How does a small helical protein grip a surface where aromatic rings and greasy loops lie among charged side chains? That is the problem posed by CO weal-nitrogenase from Vibrio, possibly represented here by a single domain.

Target: MGSVDYRTSSLFEKNEYQDRDKEQNEEMLDRIISHIDKGGANAFWEQFKQKAEQMRANQGHIPDAQYLLHSNVYYIRDFLEAHNDQQGLDLLDKLESDCF

Starting minibinder: SLLKKIFYKYQKQAGEVSTLEQMLKLLLEFVEELIEELSPKVAEIVKELFTEKNLQKAIDEESEGASPSDYQDIAGPLIFLIHSKVMRIKAAN

A model of the two together, with the target as the first chain:
Amino acid sequence: MGSVDYRTSSLFEKNEYQDRDKEQNEEMLDRIISHIDKGGANAFWEQFKQKAEQMRANQGHIPDAQYLLHSNVYYIRDFLEAHNDQQGLDLLDKLESDCF
Amino acid sequence: SLLKKIFYKYQKQAGEVSTLEQMLKLLLEFVEELIEELSPKVAEIVKELFTEKNLQKAIDEESEGASPSDYQDIAGPLIFLIHSKVMRIKAAN
Repeated sequence: MGSVDYRTSSLFEKNEYQDRDKEQNEEMLDRIISHIDKGGANAFWEQFKQKAEQMRANQGHIPDAQYLLHSNVYYIRDFLEAHNDQQGLDLLDKLESDCF
Repeated sequence: SLLKKIFYKYQKQAGEVSTLEQMLKLLLEFVEELIEELSPKVAEIVKELFTEKNLQKAIDEESEGASPSDYQDIAGPLIFLIHSKVMRIKAAN
């Protein structure tokens, strides 16, 4: 995100903004969007999808899939559980473990 | 772990942020709660890094040009980045 370069604030280093698992984060995002498209989403998930589209178009305040996913981990976990998506849950666990 | 539970708690609250004052309060409360679960050495480093001044500056920079409808998209990443940095400081000490 152009607006989230924290290096000017001195709190965060440049490598802290990097998407550490770019391909896997994009895979998770595609998985979530697939559920949204199949299951008839509520207002939150339609907005989530819109944010993902804006992010992929380099628009808005979200620079990459890592930020979008980890900003919403609580809701994403609940969503994957509701859809009985164990592969998605295992991937989410891995992605969280790579960041913490 | 308790640090991960704290992260989830504040990640959920970040989705409800509607003002910049609310965002600052949320980040300060988050840092305070993390500190309670950290060793004295790590807690001191975290306290010196995540001061009100530094958090306010980060909020000001992230919210430049944003409307209130964008604030949860700013608060969430900040909660994530703070947590990630605290975990790295903990691992290093």

Every structure and verdict here is a computed view of the interface, with no laboratory measurement behind it. Each variant is built on the template, the best design so far. Spelled-out residues belong to the binder, and three-letter names to the target unless stated otherwise.

Problem: Lysine 4, in the first helix, forms a salt bridge with Glu96. What does lysine 4 to asparagine do to affinity?

Solution: Nothing meaningful, by prediction. Asparagine only grazes Phe100, so the bridge seems dispensable. The template stays.

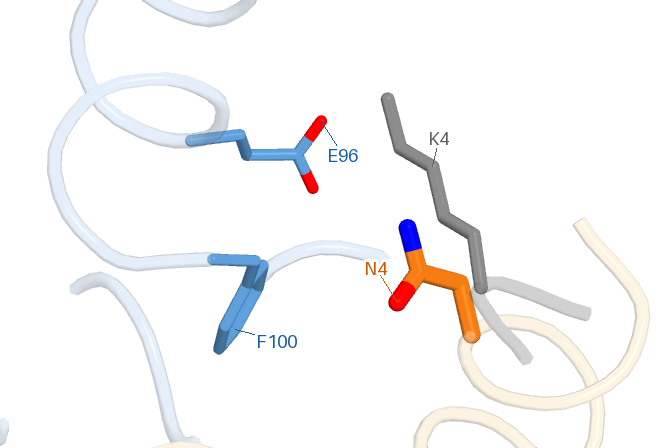
Lysine 4 (gray) to asparagine (orange), with the target's Glu96 and Phe100 (blue). Throughout, dashed lines are the polar contacts of just the one model drawn; some don't hold up in repeat predictions, and the text doesn't count them.

Problem: Glutamate 62 in helix 4 brushes Ser3 and His61, while serine 84 in helix 5 brushes Cys99 and Phe100. Glutamate 62 to methionine with serine 84 to alanine: good idea or bad?

Solution: Good; predicted affinity rises, and this becomes the template. Methionine rests against Tyr6 and Ser9, alanine against Phe100. Nonpolar side chains probably suit these aromatic neighbors, though neither swap is tested alone.

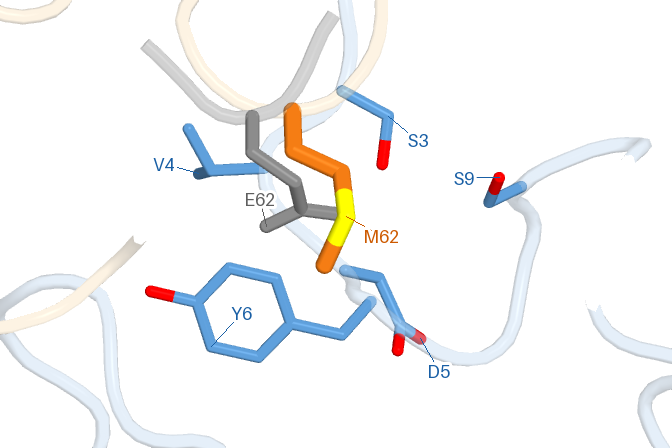
Glutamate 62 to methionine, with target Tyr6 and Ser9.

Problem: Phenylalanine 7 skims His70 and Phe100; arginine 88 skims Glu16, Tyr17 and Cys99. Does phenylalanine 7 to proline with arginine 88 to asparagine qualify as an improvement?

Solution: It doesn't; predicted binding falls sharply, and no reliable complex emerges. Proline may disrupt the first helix, but either swap could contribute.

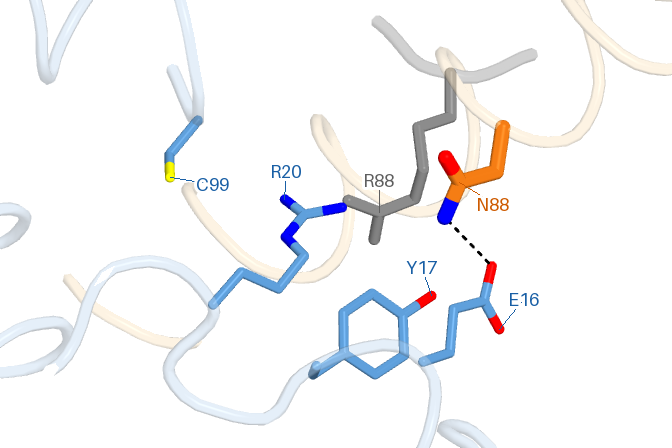
Arginine 88 to asparagine, with target Glu16, Tyr17 and Cys99.

Problem: Glutamine 11 hydrogen-bonds to the backbone of His70, Ser71, Val73 and Tyr74, a turn from the lightly engaged phenylalanine 7. Does binding survive glutamine 11 to lysine with phenylalanine 7 to tyrosine?

Solution: No, modelled binding weakens greatly, leaving the binder's placement uncertain. One possible cause is that lysine cannot both donate and accept hydrogen bonds as the amide does.

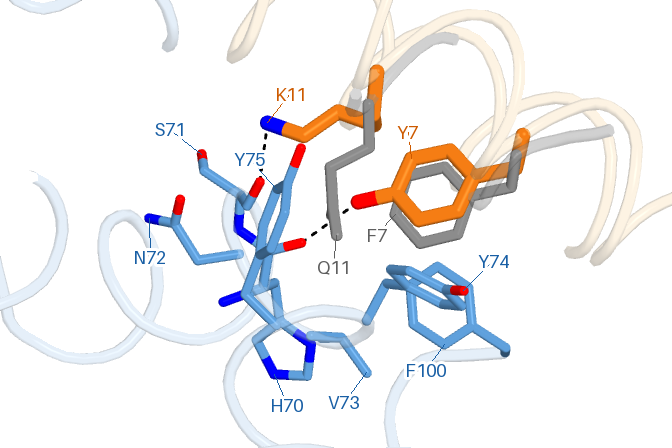
Glutamine 11 to lysine and phenylalanine 7 to tyrosine, with target His70 through Tyr75.

Problem: Tyrosine 8 lies against Val73 and Tyr74 and hydrogen-bonds to Glu96. What does tyrosine 8 to asparagine do to affinity?

Solution: It lowers predicted affinity. Asparagine keeps only Tyr74, and methionine 87 loses Phe100. In this template, the ring's reach appears useful.

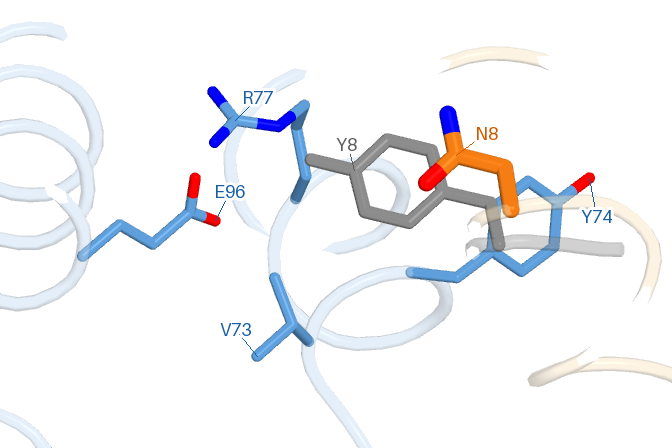
Tyrosine 8 to asparagine, with target Val73, Tyr74 and Glu96.

Problem: Glutamine 11 holds the target backbone, glutamate 61 hydrogen-bonds to Ser9, and arginine 88 grazes Glu16. Are glutamine 11 to arginine, glutamate 61 to threonine and arginine 88 to tyrosine a good idea together?

Solution: A bad one; computed binding drops steeply, with no trustworthy arrangement. A long cation may fit poorly at position 11, though the other swaps cloud that reading.

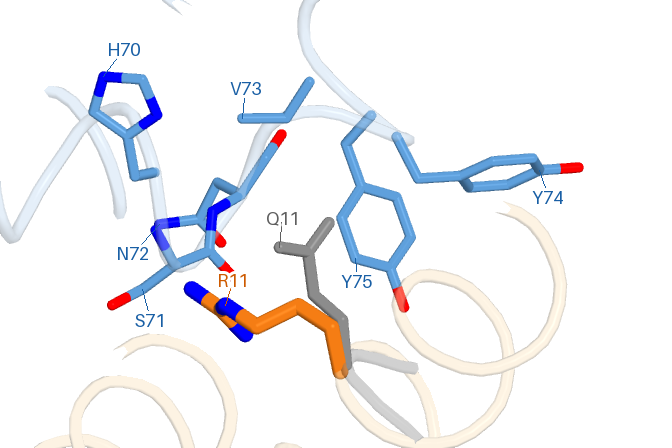
Glutamine 11 to arginine, laid onto the template's pose, with target His70 through Tyr75.

Problem: Phenylalanine 80, in helix 5, nestles among Gln66, Tyr67, His70 and Cys99. If only gains count, does phenylalanine 80 to leucine qualify?

Solution: No, predicted binding goes down. Leucine meets His70 and Phe100 but gives up the other partners, suggesting that a broad ring fills this space better.

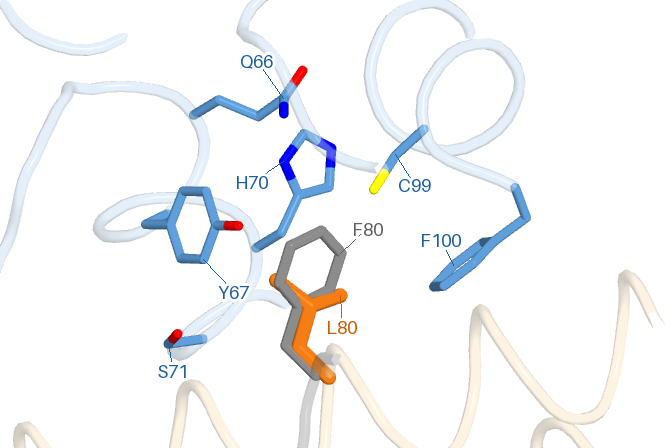
Phenylalanine 80 to leucine, with target Tyr67, His70, Cys99 and Phe100.

Problem: Glutamine 11 bonds to the target backbone, and leucine 49 in helix 3 touches Leu11. Does binding survive glutamine 11 to histidine with leucine 49 to histidine?

Solution: Yes, it is predicted intact, and the template stays. Histidine 11 bonds to the backbone of His70, histidine 49 to that of Leu11. Able to donate and accept hydrogen bonds, histidine may partly mimic glutamine.

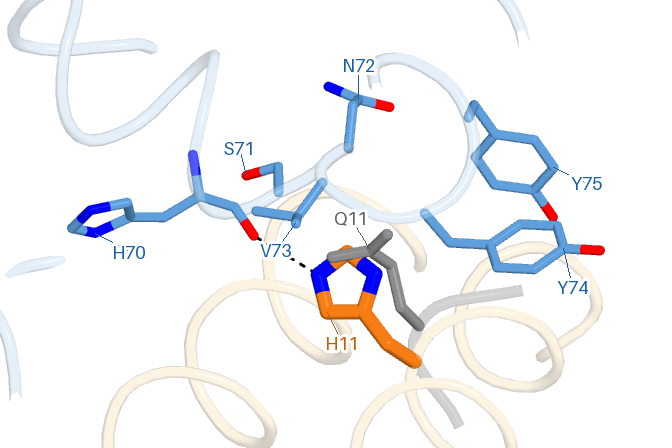
Glutamine 11 to histidine, with target His70 through Tyr75.

Problem: Lysine 57 hardly reaches Ser10, while alanine 84 sits against Phe100. What do lysine 57 to tyrosine and alanine 84 to glutamate do to affinity?

Solution: They lower predicted affinity greatly. Tyrosine remains peripheral, while glutamate trades Phe100 for a salt bridge with Arg20. A charge at this nonpolar contact is the likelier culprit.

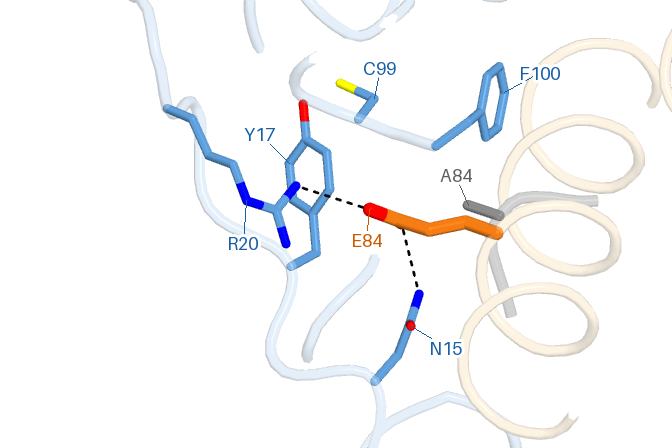
Alanine 84 to glutamate, with target Arg20 and Phe100.

Problem: Phenylalanine 50, in a loop, covers Leu11 and Phe12; glycine 76, in helix 5, just meets Ser71. Phenylalanine 50 to methionine with glycine 76 to glutamate: good idea or bad?

Solution: Bad; expected binding plunges, and the binder finds no dependable position. Lost aromatic packing, crowding near Ser71, or both could be responsible.

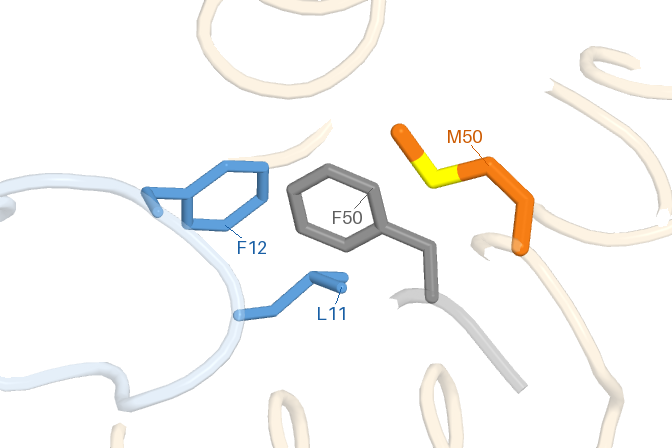
Phenylalanine 50 to methionine, with target Leu11 and Phe12.

Problem: Proline 77, within helix 5, contacts Tyr6 and Tyr67. On a budget reserved for improvements, does proline 77 to phenylalanine qualify?

Solution: It qualifies; predicted binding rises greatly, making this the template. The ring keeps both tyrosines and adds His70 and Ser71. It probably fills an aromatic hollow, and removing proline may also steady the helix.

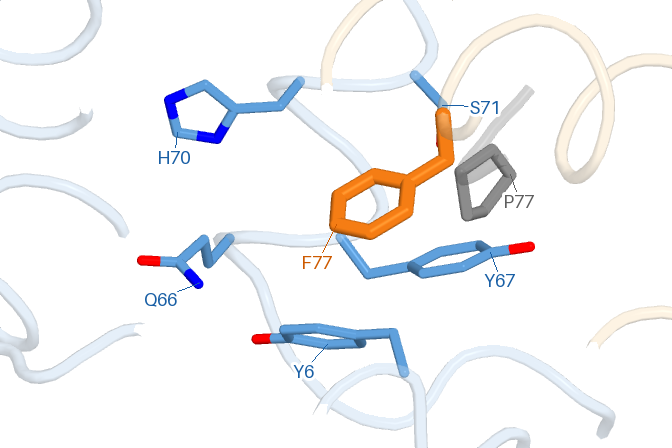
Proline 77 to phenylalanine, with target Tyr6, Tyr67, His70 and Ser71.

Problem: Phenylalanine 77 now occupies that site, and histidine 83 leans on Phe100. Does binding survive phenylalanine 77 to glycine with histidine 83 to alanine?

Solution: No, modelled binding weakens severely. Alanine still reaches Phe100, but glycine scarcely meets Tyr67 and Ser71, which points to the missing ring as the main cost.

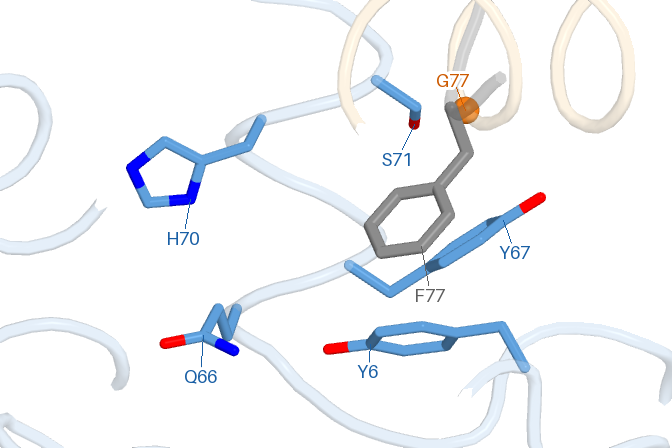
Phenylalanine 77 to glycine, with target Tyr6, Tyr67, His70 and Ser71.

Problem: Tyrosine 8 contacts Tyr74 and Arg77, lysine 12 contacts Tyr74 and Tyr75, and methionine 87 touches Phe100. What do tyrosine 8 to asparagine, lysine 12 to glutamine and methionine 87 to alanine do to affinity?

Solution: Predicted affinity holds steady, as does the template. Position 8 lets go of Arg77, but the other partners remain. New helix 4 contacts with Ser10 and Tyr67 may offset the asparagine, which is costly alone in the earlier template.

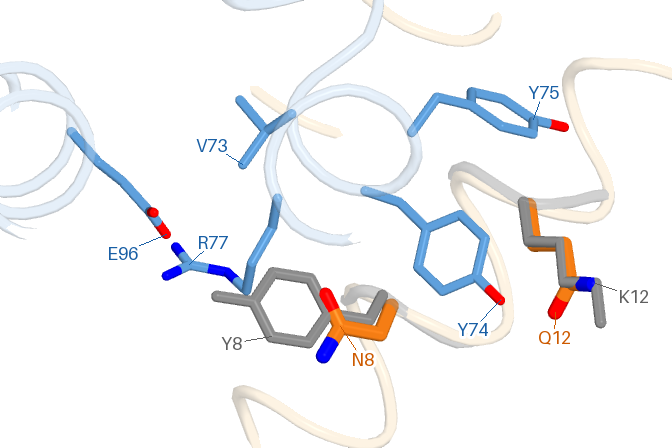
Tyrosine 8 to asparagine and lysine 12 to glutamine, with target Tyr74, Tyr75 and Arg77.

Problem: Leucine 81 touches Phe12; arginine 88 touches Phe100 and bonds to the Cys99 backbone. Leucine 81 to phenylalanine with arginine 88 to methionine: good idea or bad?

Solution: Neither; computed binding is level, and the swaps are not kept. The ring adds Leu11 and Phe100, while methionine lies against Glu16 and Phe100. Losing the Cys99 bond, and phenylalanine 50's hold on Phe12, may cancel any gain.

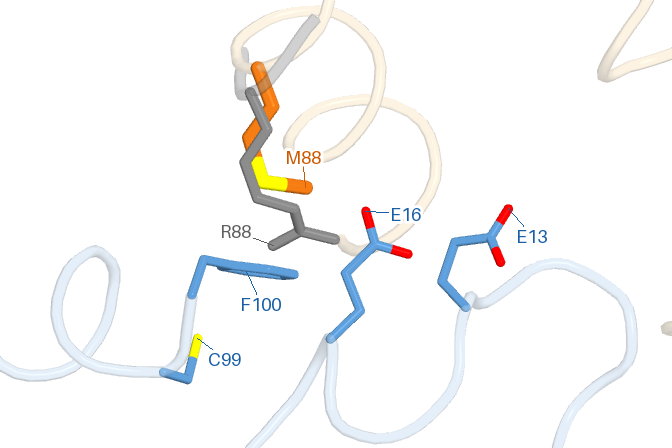
Arginine 88 to methionine, with target Glu16, Cys99 and Phe100.

Problem: Leucine 2 and glutamate 64 make no lasting target contact, and leucine 81 rests on Phe12. Do leucine 2 to arginine, glutamate 64 to lysine and leucine 81 to lysine earn a place?

Solution: They do; predicted binding goes up, and all enter the template. Lysine 81 lies along Phe12 and Tyr17 and hydrogen-bonds to the Glu16 backbone. Its greasy stem and polar tip plausibly suit this spot, though the other swaps add positive charge that could help against an acidic target.

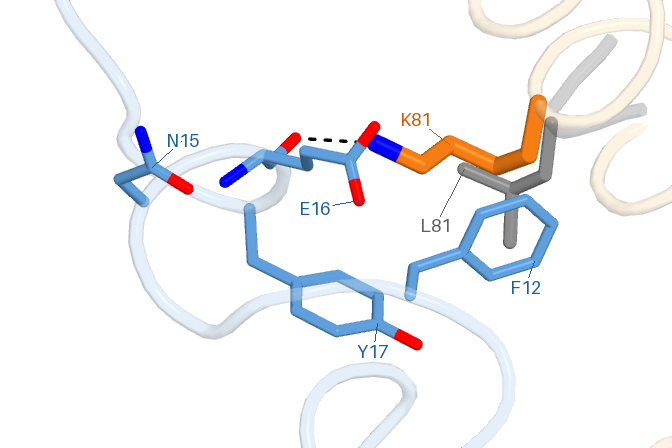
Leucine 81 to lysine, with target Phe12, Glu16 and Tyr17.

Problem: Glycine 76 lightly meets His70 and Ser71. Does binding survive glycine 76 to leucine intact?

Solution: No, predicted binding weakens sharply. Leucine presses on Ser71, and contacts shift elsewhere, with glutamine 11 no longer resting on Val73. Added bulk probably nudges the binder out of its seat.

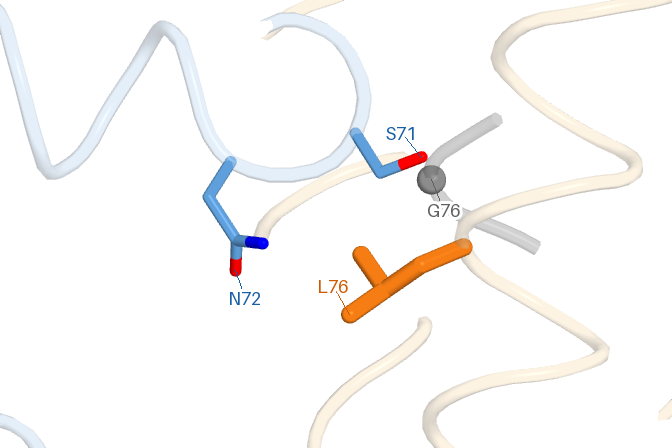
Glycine 76 to leucine, with target Ser71 and Asn72.

Problem: Phenylalanine 77 sits among Tyr6, Tyr17, Tyr67, His70 and Ser71. What does phenylalanine 77 to tyrosine do to affinity?

Solution: Nothing meaningful in the prediction, so the template stays. Tyrosine retains Tyr17, Tyr67 and His70, suggesting that the ring matters and the hydroxyl brings no net benefit.

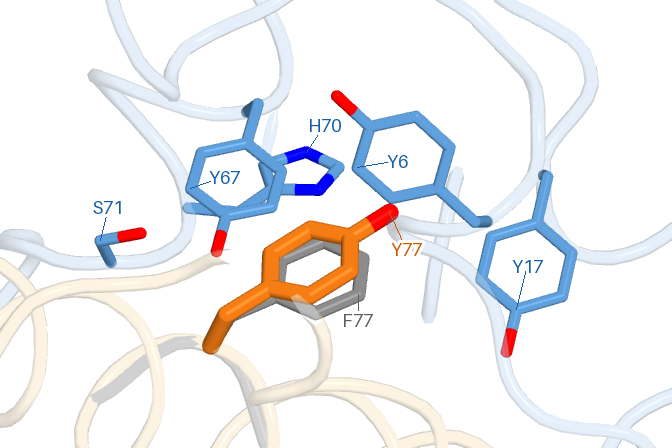
Phenylalanine 77 to tyrosine, with target Tyr6, Tyr17, Tyr67 and His70.

The best design carries the binder residues Arg2, Met62, Lys64, Phe77, Lys81 and Ala84. Its interface is modelled with confidence, and it is predicted to bind far better than the start.

Final sequence: SRLKKIFYKYQKQAGEVSTLEQMLKLLLEFVEELIEELSPKVAEIVKELFTEKNLQKAIDEMSKGASPSDYQDIAGFLIFKIHAKVMRIKAAN

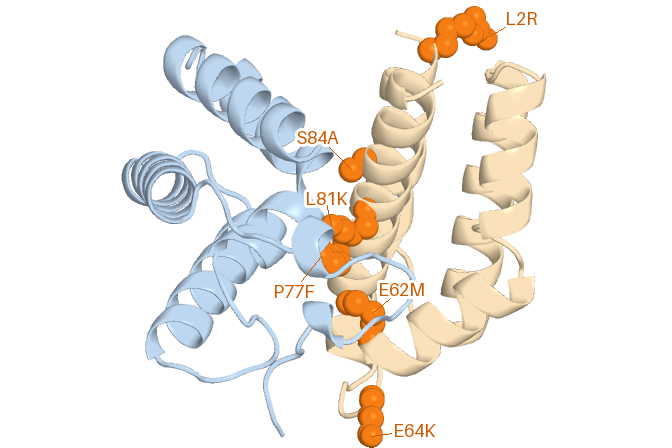
The final complex, with the target pale blue, the binder pale orange and changed side chains as orange spheres.

The predictions favor an interface centered on helix 5, with aromatic rings at binder positions 77 and 80 around the target's His70, and glycine at 76 leaving room beside Ser71. From combined swaps, they also favor methionine 62 against Tyr6, lysine 81 by Phe12 and Glu16, and a small nonpolar residue at 84 facing Phe100. In helix 1, position 11 appears to suit glutamine or histidine bonded to the target backbone, and tyrosine 8 helps in at least one setting. Leucine 49 and phenylalanine 50 cover the loop bearing Leu11 and Phe12.

The clearest things to avoid are bulk at 76 and loss of the ring at 77 or 80. Proline at 7, a long cation at 11 and glutamate at 84 are also suspect, although each appears only alongside other swaps.